Scientist: The target is a bacterial winged helix-turn-helix transcriptional regulator, possibly one domain of it. An antibody Fv is modelled against a site spanning a helix, the two strands after it and the loop between those strands.

The target sequence is: MDSPLHTYKAEFFKTLGHPLRLAILDALRVGPLSVTELQTVTKADQSMLSQHLGRLRHMNFVTPRREGTTIFYQVQDQQVYQFLDLARLIYGRQLKRSEAILSELEQNQ

The starting Fv is: VH: QITLKESGPTLVKPTQTLTLTCTVSGFSLTSFEVHWIRQPPGKALEWLGVIHTNGGAGYNAAFMSRLTITKDNSKNQVVLTMNNMDPVDTATYYCARANDYGLGLDYWGQGTLVTVSS VL: DIQMTQSPSSLSASVGDRVTITCKASQDISSFVAWYQQKPGKAPKLLIYDADKLETGVPDRFSGSGYGTDFTFTISSLQPEDIATYFCQQLTYAPFTFGQGTKLEIK

Predicted starting complex, target first:
Amino acid sequence: MDSPLHTYKAEFFKTLGHPLRLAILDALRVGPLSVTELQTVTKADQSMLSQHLGRLRHMNFVTPRREGTTIFYQVQDQQVYQFLDLARLIYGRQLKRSEAILSELEQNQ
Amino acid sequence: QITLKESGPTLVKPTQTLTLTCTVSGFSLTSFEVHWIRQPPGKALEWLGVIHTNGGAGYNAAFMSRLTITKDNSKNQVVLTMNNMDPVDTATYYCARANDYGLGLDYWGQGTLVTVSS
Amino acid sequence: DIQMTQSPSSLSASVGDRVTITCKASQDISSFVAWYQQKPGKAPKLLIYDADKLETGVPDRFSGSGYGTDFTFTISSLQPEDIATYFCQQLTYAPFTFGQGTKLEIK
């Protein structure tokens, strides 16, 4: 239970396990965005956004870059989106199964 | 090889204008910001300002009324001009390049000591 | 202006010791702190940027950590060549202020 790889994997998934952090990653699909642009897209206040960007940066999901007086964030490794896309696919299958079960229950009445 | 070198007068009288030139090599001023920092003898580093890649400048408000930073991309030169020098402005003046991320000053000139006295 | 309060102001340690220097920002500055080493008569040298990123060519005995207001710089095993003054700098809000420095000496 003291494997460095298991510890890293746990922190990797914990970092992805927050709605605002997932929303930030989704917003960054289009390319680098400033903090102000991320605020607009996610509708998070600045303090909350800063905290969650810090969590993403710590695990190297995003990288900050200052250009002039503006801080931009971009995704470090685009392969993170393969995880997010697979999770969406899995959820979609679960939703369709739940709809089928509900339909059967309604028909057996 | 990335280098920066400050040049200009080493002795300036009170009320005079200081002009320092930072000559850079090994990178383009269109791609990297250059900052000016000074260090009074035996004291902490003090940030003066920055010239951005697009030619706009940012200044420390404490010096804004008498400080101008400009550049000439084709000559690889960044110029600091500071009016109305005072003995308290005696310091070693540095130019330094921001790294690729703009989050650290990765290359510094050797610095030039500017003494302000009568 | 953001004040960077660095401590201790001076420090004496033996070769091989773990050395820790801190900087505290007067307000939240995210992770945008750099750490510099300055030897007498020389320009500062960048060691750490973005709180915990090691600059290329810098030995891995140097490290940094922190987020928000509290930042730490560590030398895991002090070497004789590490005698210098160390500075933090915040790069979040202009003016991009420096800490007052920590003078490190070898016992």
């Amino acid at each position: 239970m003291d494997s460095p790889l298991h510890t890293y994997k746990a922190e990797f998934f914990k970092t992805l396990g927050h709605p605002l952090r997932l929303a930030i990653l989704d917003a960054l699909r289009v390319g680098p965005l400033s903090v102000t642009e991320l605020q607009t897209v996610t509708k998070a206040d600045q303090s909350m956004l800063s905290q969650h960007l810090g969590r993403l940066r710590h695990m190297n999901f995003v990288t900050p870059r200052r250009e002039g007086t503006t801080i931009f964030y971009q995704v470090q490794d685009q392969q993170v989106y393969q995880f997010l896309d697979l999770a969406r696919l899995i959820y979609g299958r679960q939703l369709k199964r739940s709809e089928a079960i509900l339909s059967e229950l309604e028909q057996n009445q | 090889q990335i280098t920066l070198k400050e040049s200009g007068p080493t002795l300036v009288k009170p009320t005079q204008t200081l002009t320092l030139t930072c000559t850079v090599s090994g990178f383009s001023l269109t791609s990297f910001e250059v900052h000016w920092i000074r260090q009074p003898p035996g004291k902490a580093l003090e940030w003066l300002g920055v010239i951005h890649t697009n030619g706009g400048a940012g200044y420390n408000a404490a010096f804004m009324s008498r400080l101008t930073i400009t550049k000439d991309n084709s000559k690889n030169q960044v110029v600091l001009t500071m009016n109305n020098m005072d003995p308290v402005d005696t310091a070693t003046y540095y130019c330094a390049r921001a790294n690729d991320y703009g989050l650290g000053l990765d290359y510094w000139g050797q610095g030039t000591l500017v003494t302000v006295s009568s | 202006d953001i004040q960077m309060t660095q401590s201790p102001s001076s420090l004496s340690a033996s070769v091989g010791d773990r050395v820790t220097i801190t900087c505290k920002a007067s307000q939240d500055i995210s992770s945008f702190v750099a750490w510099y080493q300055q030897k007498p008569g020389k320009a500062p040298k960048l060691l750490i940027y973005d709180a915990d990123k090691l600059e290329t060519g810098v030995p891995d005995r140097f490290s940094g950590s922190g987020y928000g207001t509290d930042f730490t710089f560590t030398i895991s095993s002090l070497q004789p060549e590490d005698i210098a003054t160390y500075f933090c700098q915040q790069l979040t809000y202009a003016p991009f202020t420096f800490g007052q420095g920590t003078k490190l000496e070898i016992k």

Colleague: The structures and binding outcomes here all come from prediction, and none is measured. H: and L: mark the binder's heavy and light chains, and residues without a prefix are the target's. Numbering runs sequentially along each chain, not by an antibody scheme.

Scientist: What does H:E33Y, in CDR-H1, do?

Colleague: Predicted affinity falls. The glutamate hydrogen-bonds to the backbone of G68, in the target's loop, whereas the tyrosine design cannot be placed reliably. A large ring may be hard to fit beside that loop.

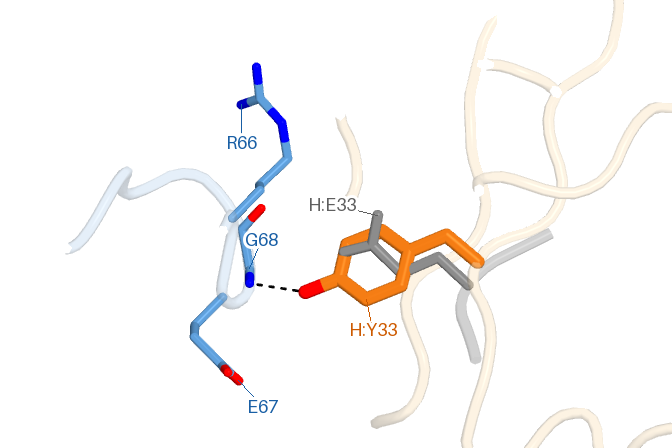
H:E33Y is shown with the old side chain in gray, the new one in orange, and target residues R66, E67 and G68 in blue. Dashes in these pictures mark polar contacts in a single prediction; some don't hold up in repeat predictions, and the text doesn't count them.

Scientist: And L:D50W, in CDR-L2?

Colleague: That design is a poorer predicted binder. L:D50 holds R57, on the helix, through a salt bridge and a backbone hydrogen bond. With tryptophan the binding geometry is uncertain, plausibly because a bulky neutral ring replaces a charge that complements the arginine.

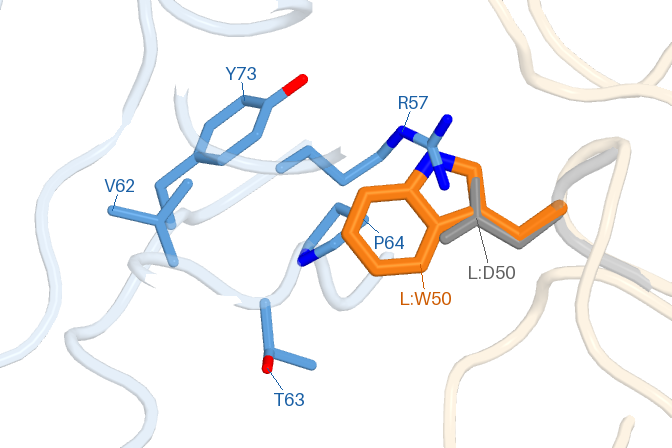
L:D50W is laid onto the earlier design's pose, with R57, V62, T63, P64 and Y73.

Scientist: How does H:D100E fare in CDR-H3?

Colleague: Computed binding stays about level. Both residues make a backbone hydrogen bond to R65, which an extra side-chain carbon need not disturb. The starting Fv remains the working design.

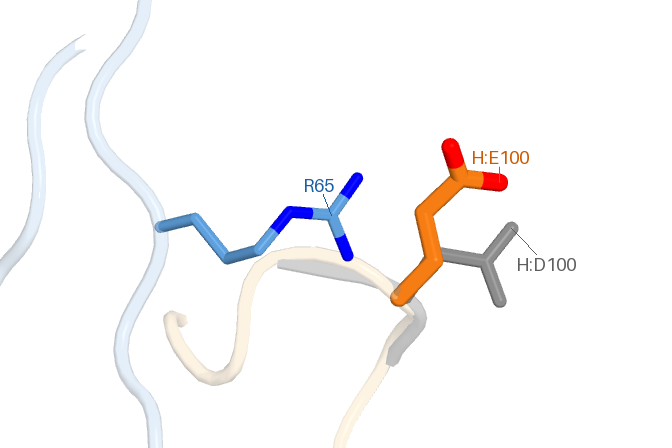
H:D100E is shown beside R65.

Scientist: What about H:E33D?

Colleague: Predicted affinity rises, and this becomes the working design. Aspartate gives up the hydrogen bond to G68 and makes no lasting contact of its own, so the contacts don't explain the gain. Taken with the tyrosine result, it suggests that a short side chain suits this position.

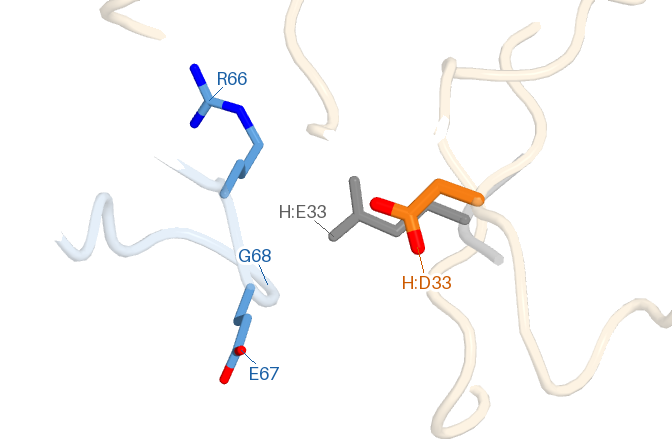
H:E33D appears with R66, E67 and G68.

Scientist: On that background, what happens with L:K53T in CDR-L2?

Colleague: Computed binding goes down sharply. The lysine puts a positive charge near R57, so one might expect its removal to ease repulsion. Yet the threonine design has no dependable placement on the target, and the cause is unclear.

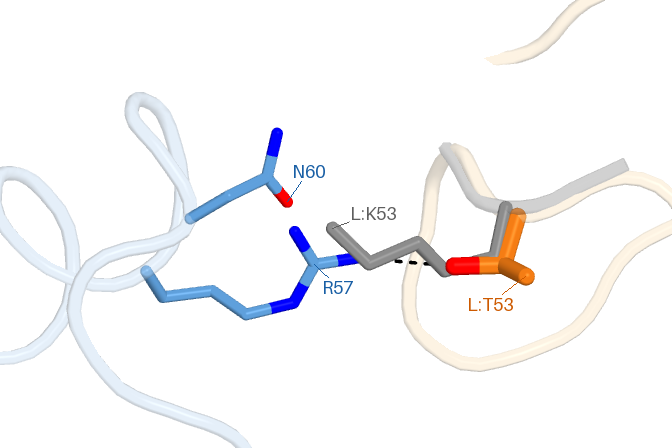
L:K53T is drawn with R57 and N60.

Scientist: What comes of H:H52W, in CDR-H2?

Colleague: Predicted affinity increases, and the mutation joins the working design. Histidine rests against G68 alone, while tryptophan lies across R66, G68 and T69. Glycine leaves the loop's backbone exposed, and the broader ring probably covers that surface more fully.

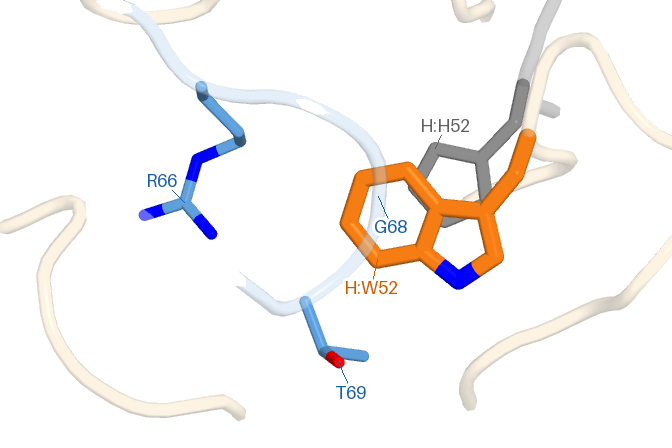
H:H52W is shown with R66, G68 and T69.

Scientist: And L:L91I, in CDR-L3?

Colleague: It is predicted to be harmless, with no clear gain. Leucine and isoleucine are hydrophobic residues of the same size, and either keeps the backbone hydrogen bond to R66. The working design retains leucine.

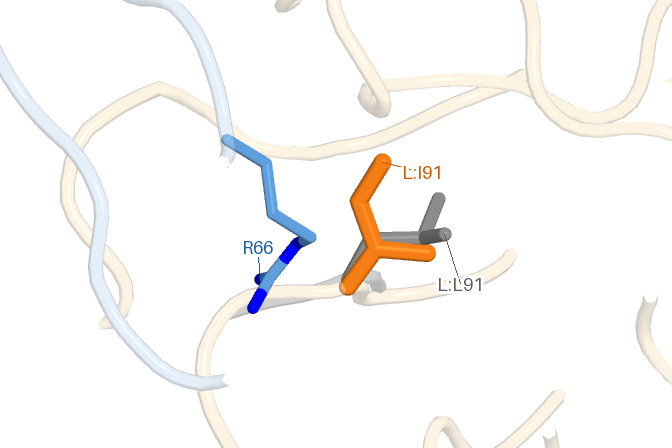
L:L91I appears beside R66.

Scientist: L:F32Y adds a hydroxyl in CDR-L1. What follows?

Colleague: Predicted affinity falls steeply. Phenylalanine sits against P64 and I71, a nonpolar patch on the strands. Tyrosine keeps that packing and adds a hydrogen bond to Y73, but the binder shifts on the target. Accommodating the hydroxyl may cost more than the new bond returns.

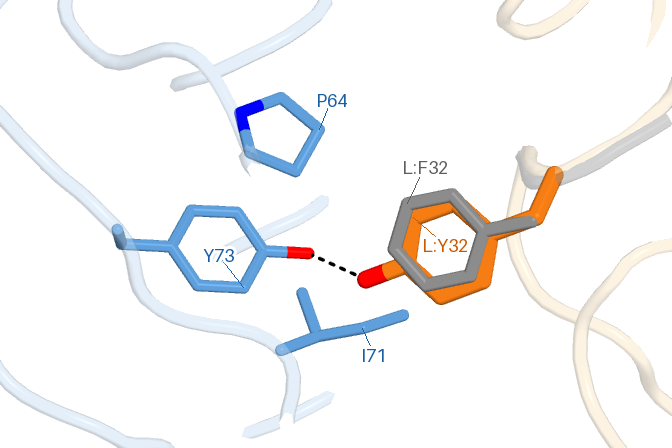
L:F32Y is drawn with P64, I71 and Y73.

Scientist: What does H:G102N do in CDR-H3?

Colleague: It makes a far poorer predicted binder. The glycine forms a backbone hydrogen bond to R66, and with asparagine no trustworthy arrangement emerges. Glycine allows close approach and unusual backbone angles, and this loop may need either.

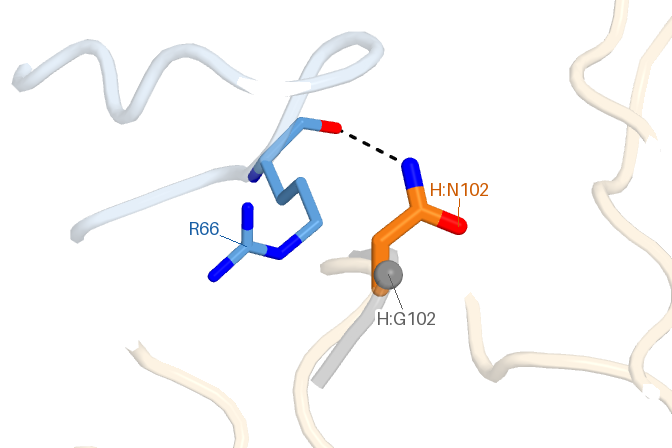
H:G102N is shown beside R66.

Scientist: How about L:D52E, in CDR-L2?

Colleague: Predicted affinity is essentially unchanged. Glutamate preserves the salt bridge to R57 and also reaches H58 with a hydrogen bond. The shared negative charge seems to matter more than the added reach, and aspartate stays.

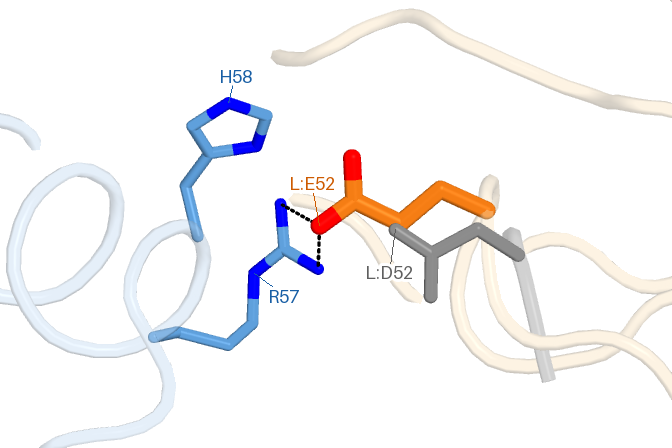
L:D52E appears with R57 and H58.

Scientist: What does L:K53T do now that the working design carries H:W52?

Colleague: It is again predicted to be very harmful. This time threonine hydrogen-bonds to R57, and the neighboring positive charge is gone, but L:S31 stops packing against that arginine. Lysine may help maintain the arrangement around R57, though that is only an inference. It remains in the working design.

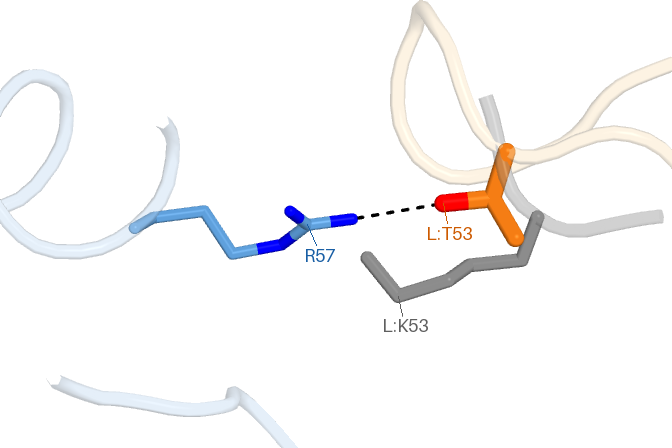
L:K53T is shown next to R57.

Scientist: And H:L103Q, in CDR-H3?

Colleague: Predicted affinity decreases greatly. Leucine lies against the ring of P64, while the glutamine design has no well-defined position on the target. A polar amide is probably a poor partner for that nonpolar surface.

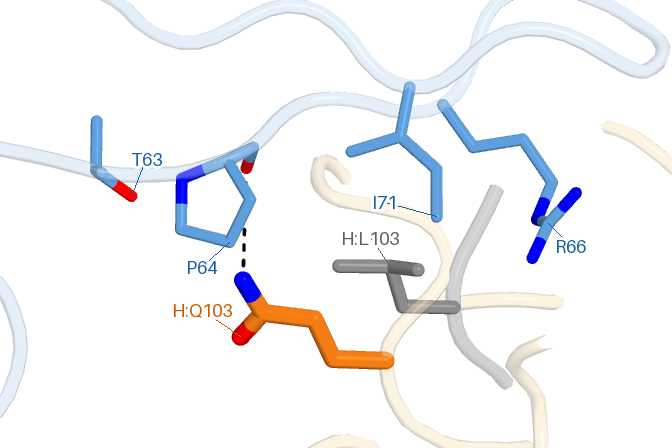
H:L103Q is drawn with T63, P64, R66 and I71.

Scientist: H:D100K reverses a charge. What is the result?

Colleague: Computed binding hardly moves. The backbone hydrogen bond to R65 survives, and neighboring H:Y101 gains packing against T63. Even beside an arginine, the charge at this position appears to count for little. The mutation is not carried forward.

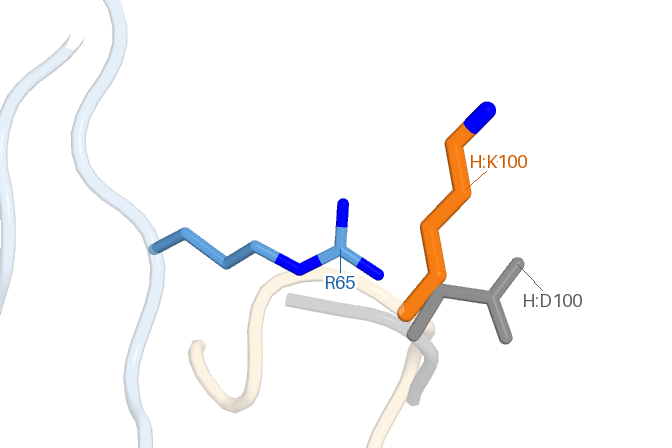
H:D100K appears beside R65.

Scientist: What about L:Y93N, in CDR-L3?

Colleague: Computed binding goes up, so this becomes the working design. Neither tyrosine nor asparagine makes a persistent contact with the target, but the adjacent L:T92 gains a backbone hydrogen bond to R66. The effect is probably indirect, with asparagine letting the loop settle where its backbone can engage the arginine.

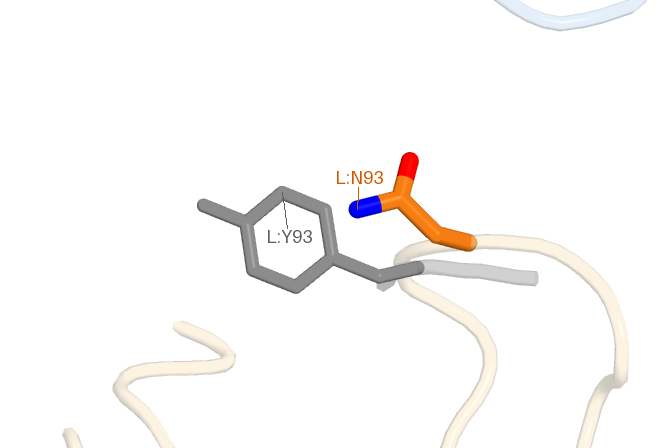
L:Y93N is shown with no target residue near enough to draw.

Scientist: What if H:D100G removes that side chain altogether?

Colleague: Predicted affinity holds about steady. The hydrogen bond to R65 gives way to a glancing contact, which suggests that neither the side chain nor that bond contributes much. The working design keeps aspartate.

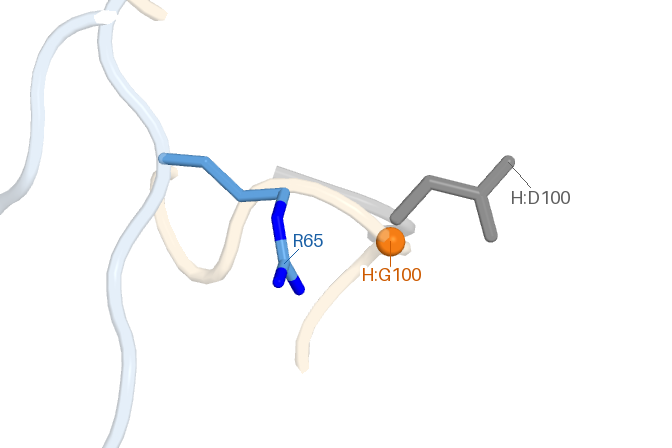
H:D100G is drawn with R65.

Scientist: How does L:D28V fare in CDR-L1?

Colleague: Predicted affinity decreases. Aspartate only grazes S50 on the helix, and valine makes no sustained contact, while elsewhere L:K53 gains a hydrogen bond to N60. Those changes don't account for the loss, though a polar residue may suit this edge of the interface better.

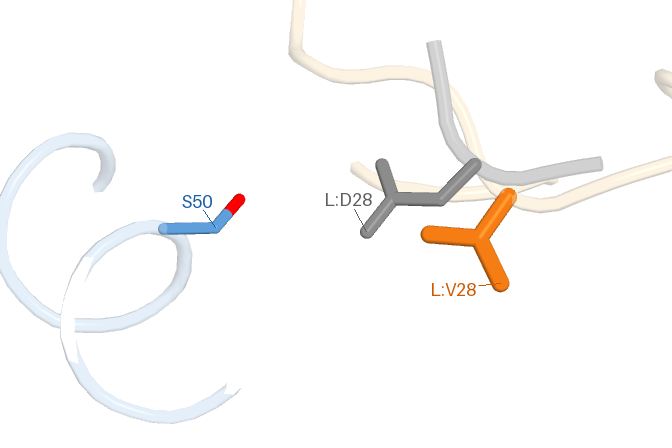
L:D28V is shown with S50.

Scientist: And L:F32N, in the same loop?

Colleague: That design is a much poorer predicted binder. It lacks the ring that covers P64 and I71, and its placement is unreliable. Asparagine is smaller than phenylalanine and tyrosine is larger, but both are more polar, so the patch seems to favor a wholly nonpolar partner of about phenylalanine's size.

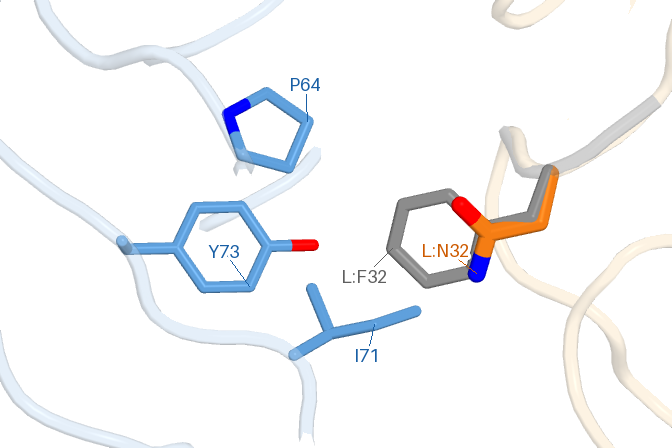
L:F32N is laid onto the earlier design's pose, with P64, I71 and Y73.

Scientist: Which design is best overall?

Colleague: The one combining H:E33D, H:H52W and L:Y93N. It is a far better predicted binder than the start, and its interface is modelled with moderate confidence.

Its sequence is: VH: QITLKESGPTLVKPTQTLTLTCTVSGFSLTSFDVHWIRQPPGKALEWLGVIWTNGGAGYNAAFMSRLTITKDNSKNQVVLTMNNMDPVDTATYYCARANDYGLGLDYWGQGTLVTVSS VL: DIQMTQSPSSLSASVGDRVTITCKASQDISSFVAWYQQKPGKAPKLLIYDADKLETGVPDRFSGSGYGTDFTFTISSLQPEDIATYFCQQLTNAPFTFGQGTKLEIK

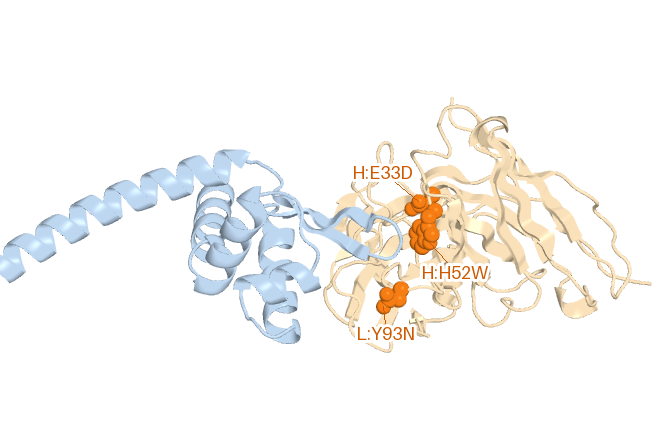
The whole final complex has the target in pale blue and the binder in pale orange, with H:E33D, H:H52W and L:Y93N as orange spheres.

Scientist: So what does this target want from a binder?

Colleague: On the strands, the predictions favor nonpolar cover, with L:F32 on P64 and I71 and H:L103 on P64. On the helix they favor acidic partners for R57: aspartate at L:50, and either aspartate or glutamate at L:52. L:S31 also rests against R57, and the framework residue L:Y67 meets S50 and G54, though no mutation tests either.

Around the target's loop, they favor a broad aromatic ring at H:52, spanning R66, G68 and T69. R66 is further held by packing from L:F96 and by backbone hydrogen bonds from H:Y101, H:G102, L:L91 and L:T92, so the shape of the binder's loops probably matters. Glycine at H:102 is preferred, as are aspartate at H:33 and asparagine at L:93, although those last two make no stable contact. H:100 tolerates either charge or no side chain, and L:91 accepts isoleucine.

The predictions disfavor added polarity at L:32 or H:103, the large rings tried at H:33 and L:50, asparagine at H:102 and valine at L:28. They also favor keeping L:K53 over threonine, despite its charge near R57. An extra hydrogen bond is not enough to recommend a mutation here, since L:F32Y and L:K53T can each add one while predicted affinity falls sharply.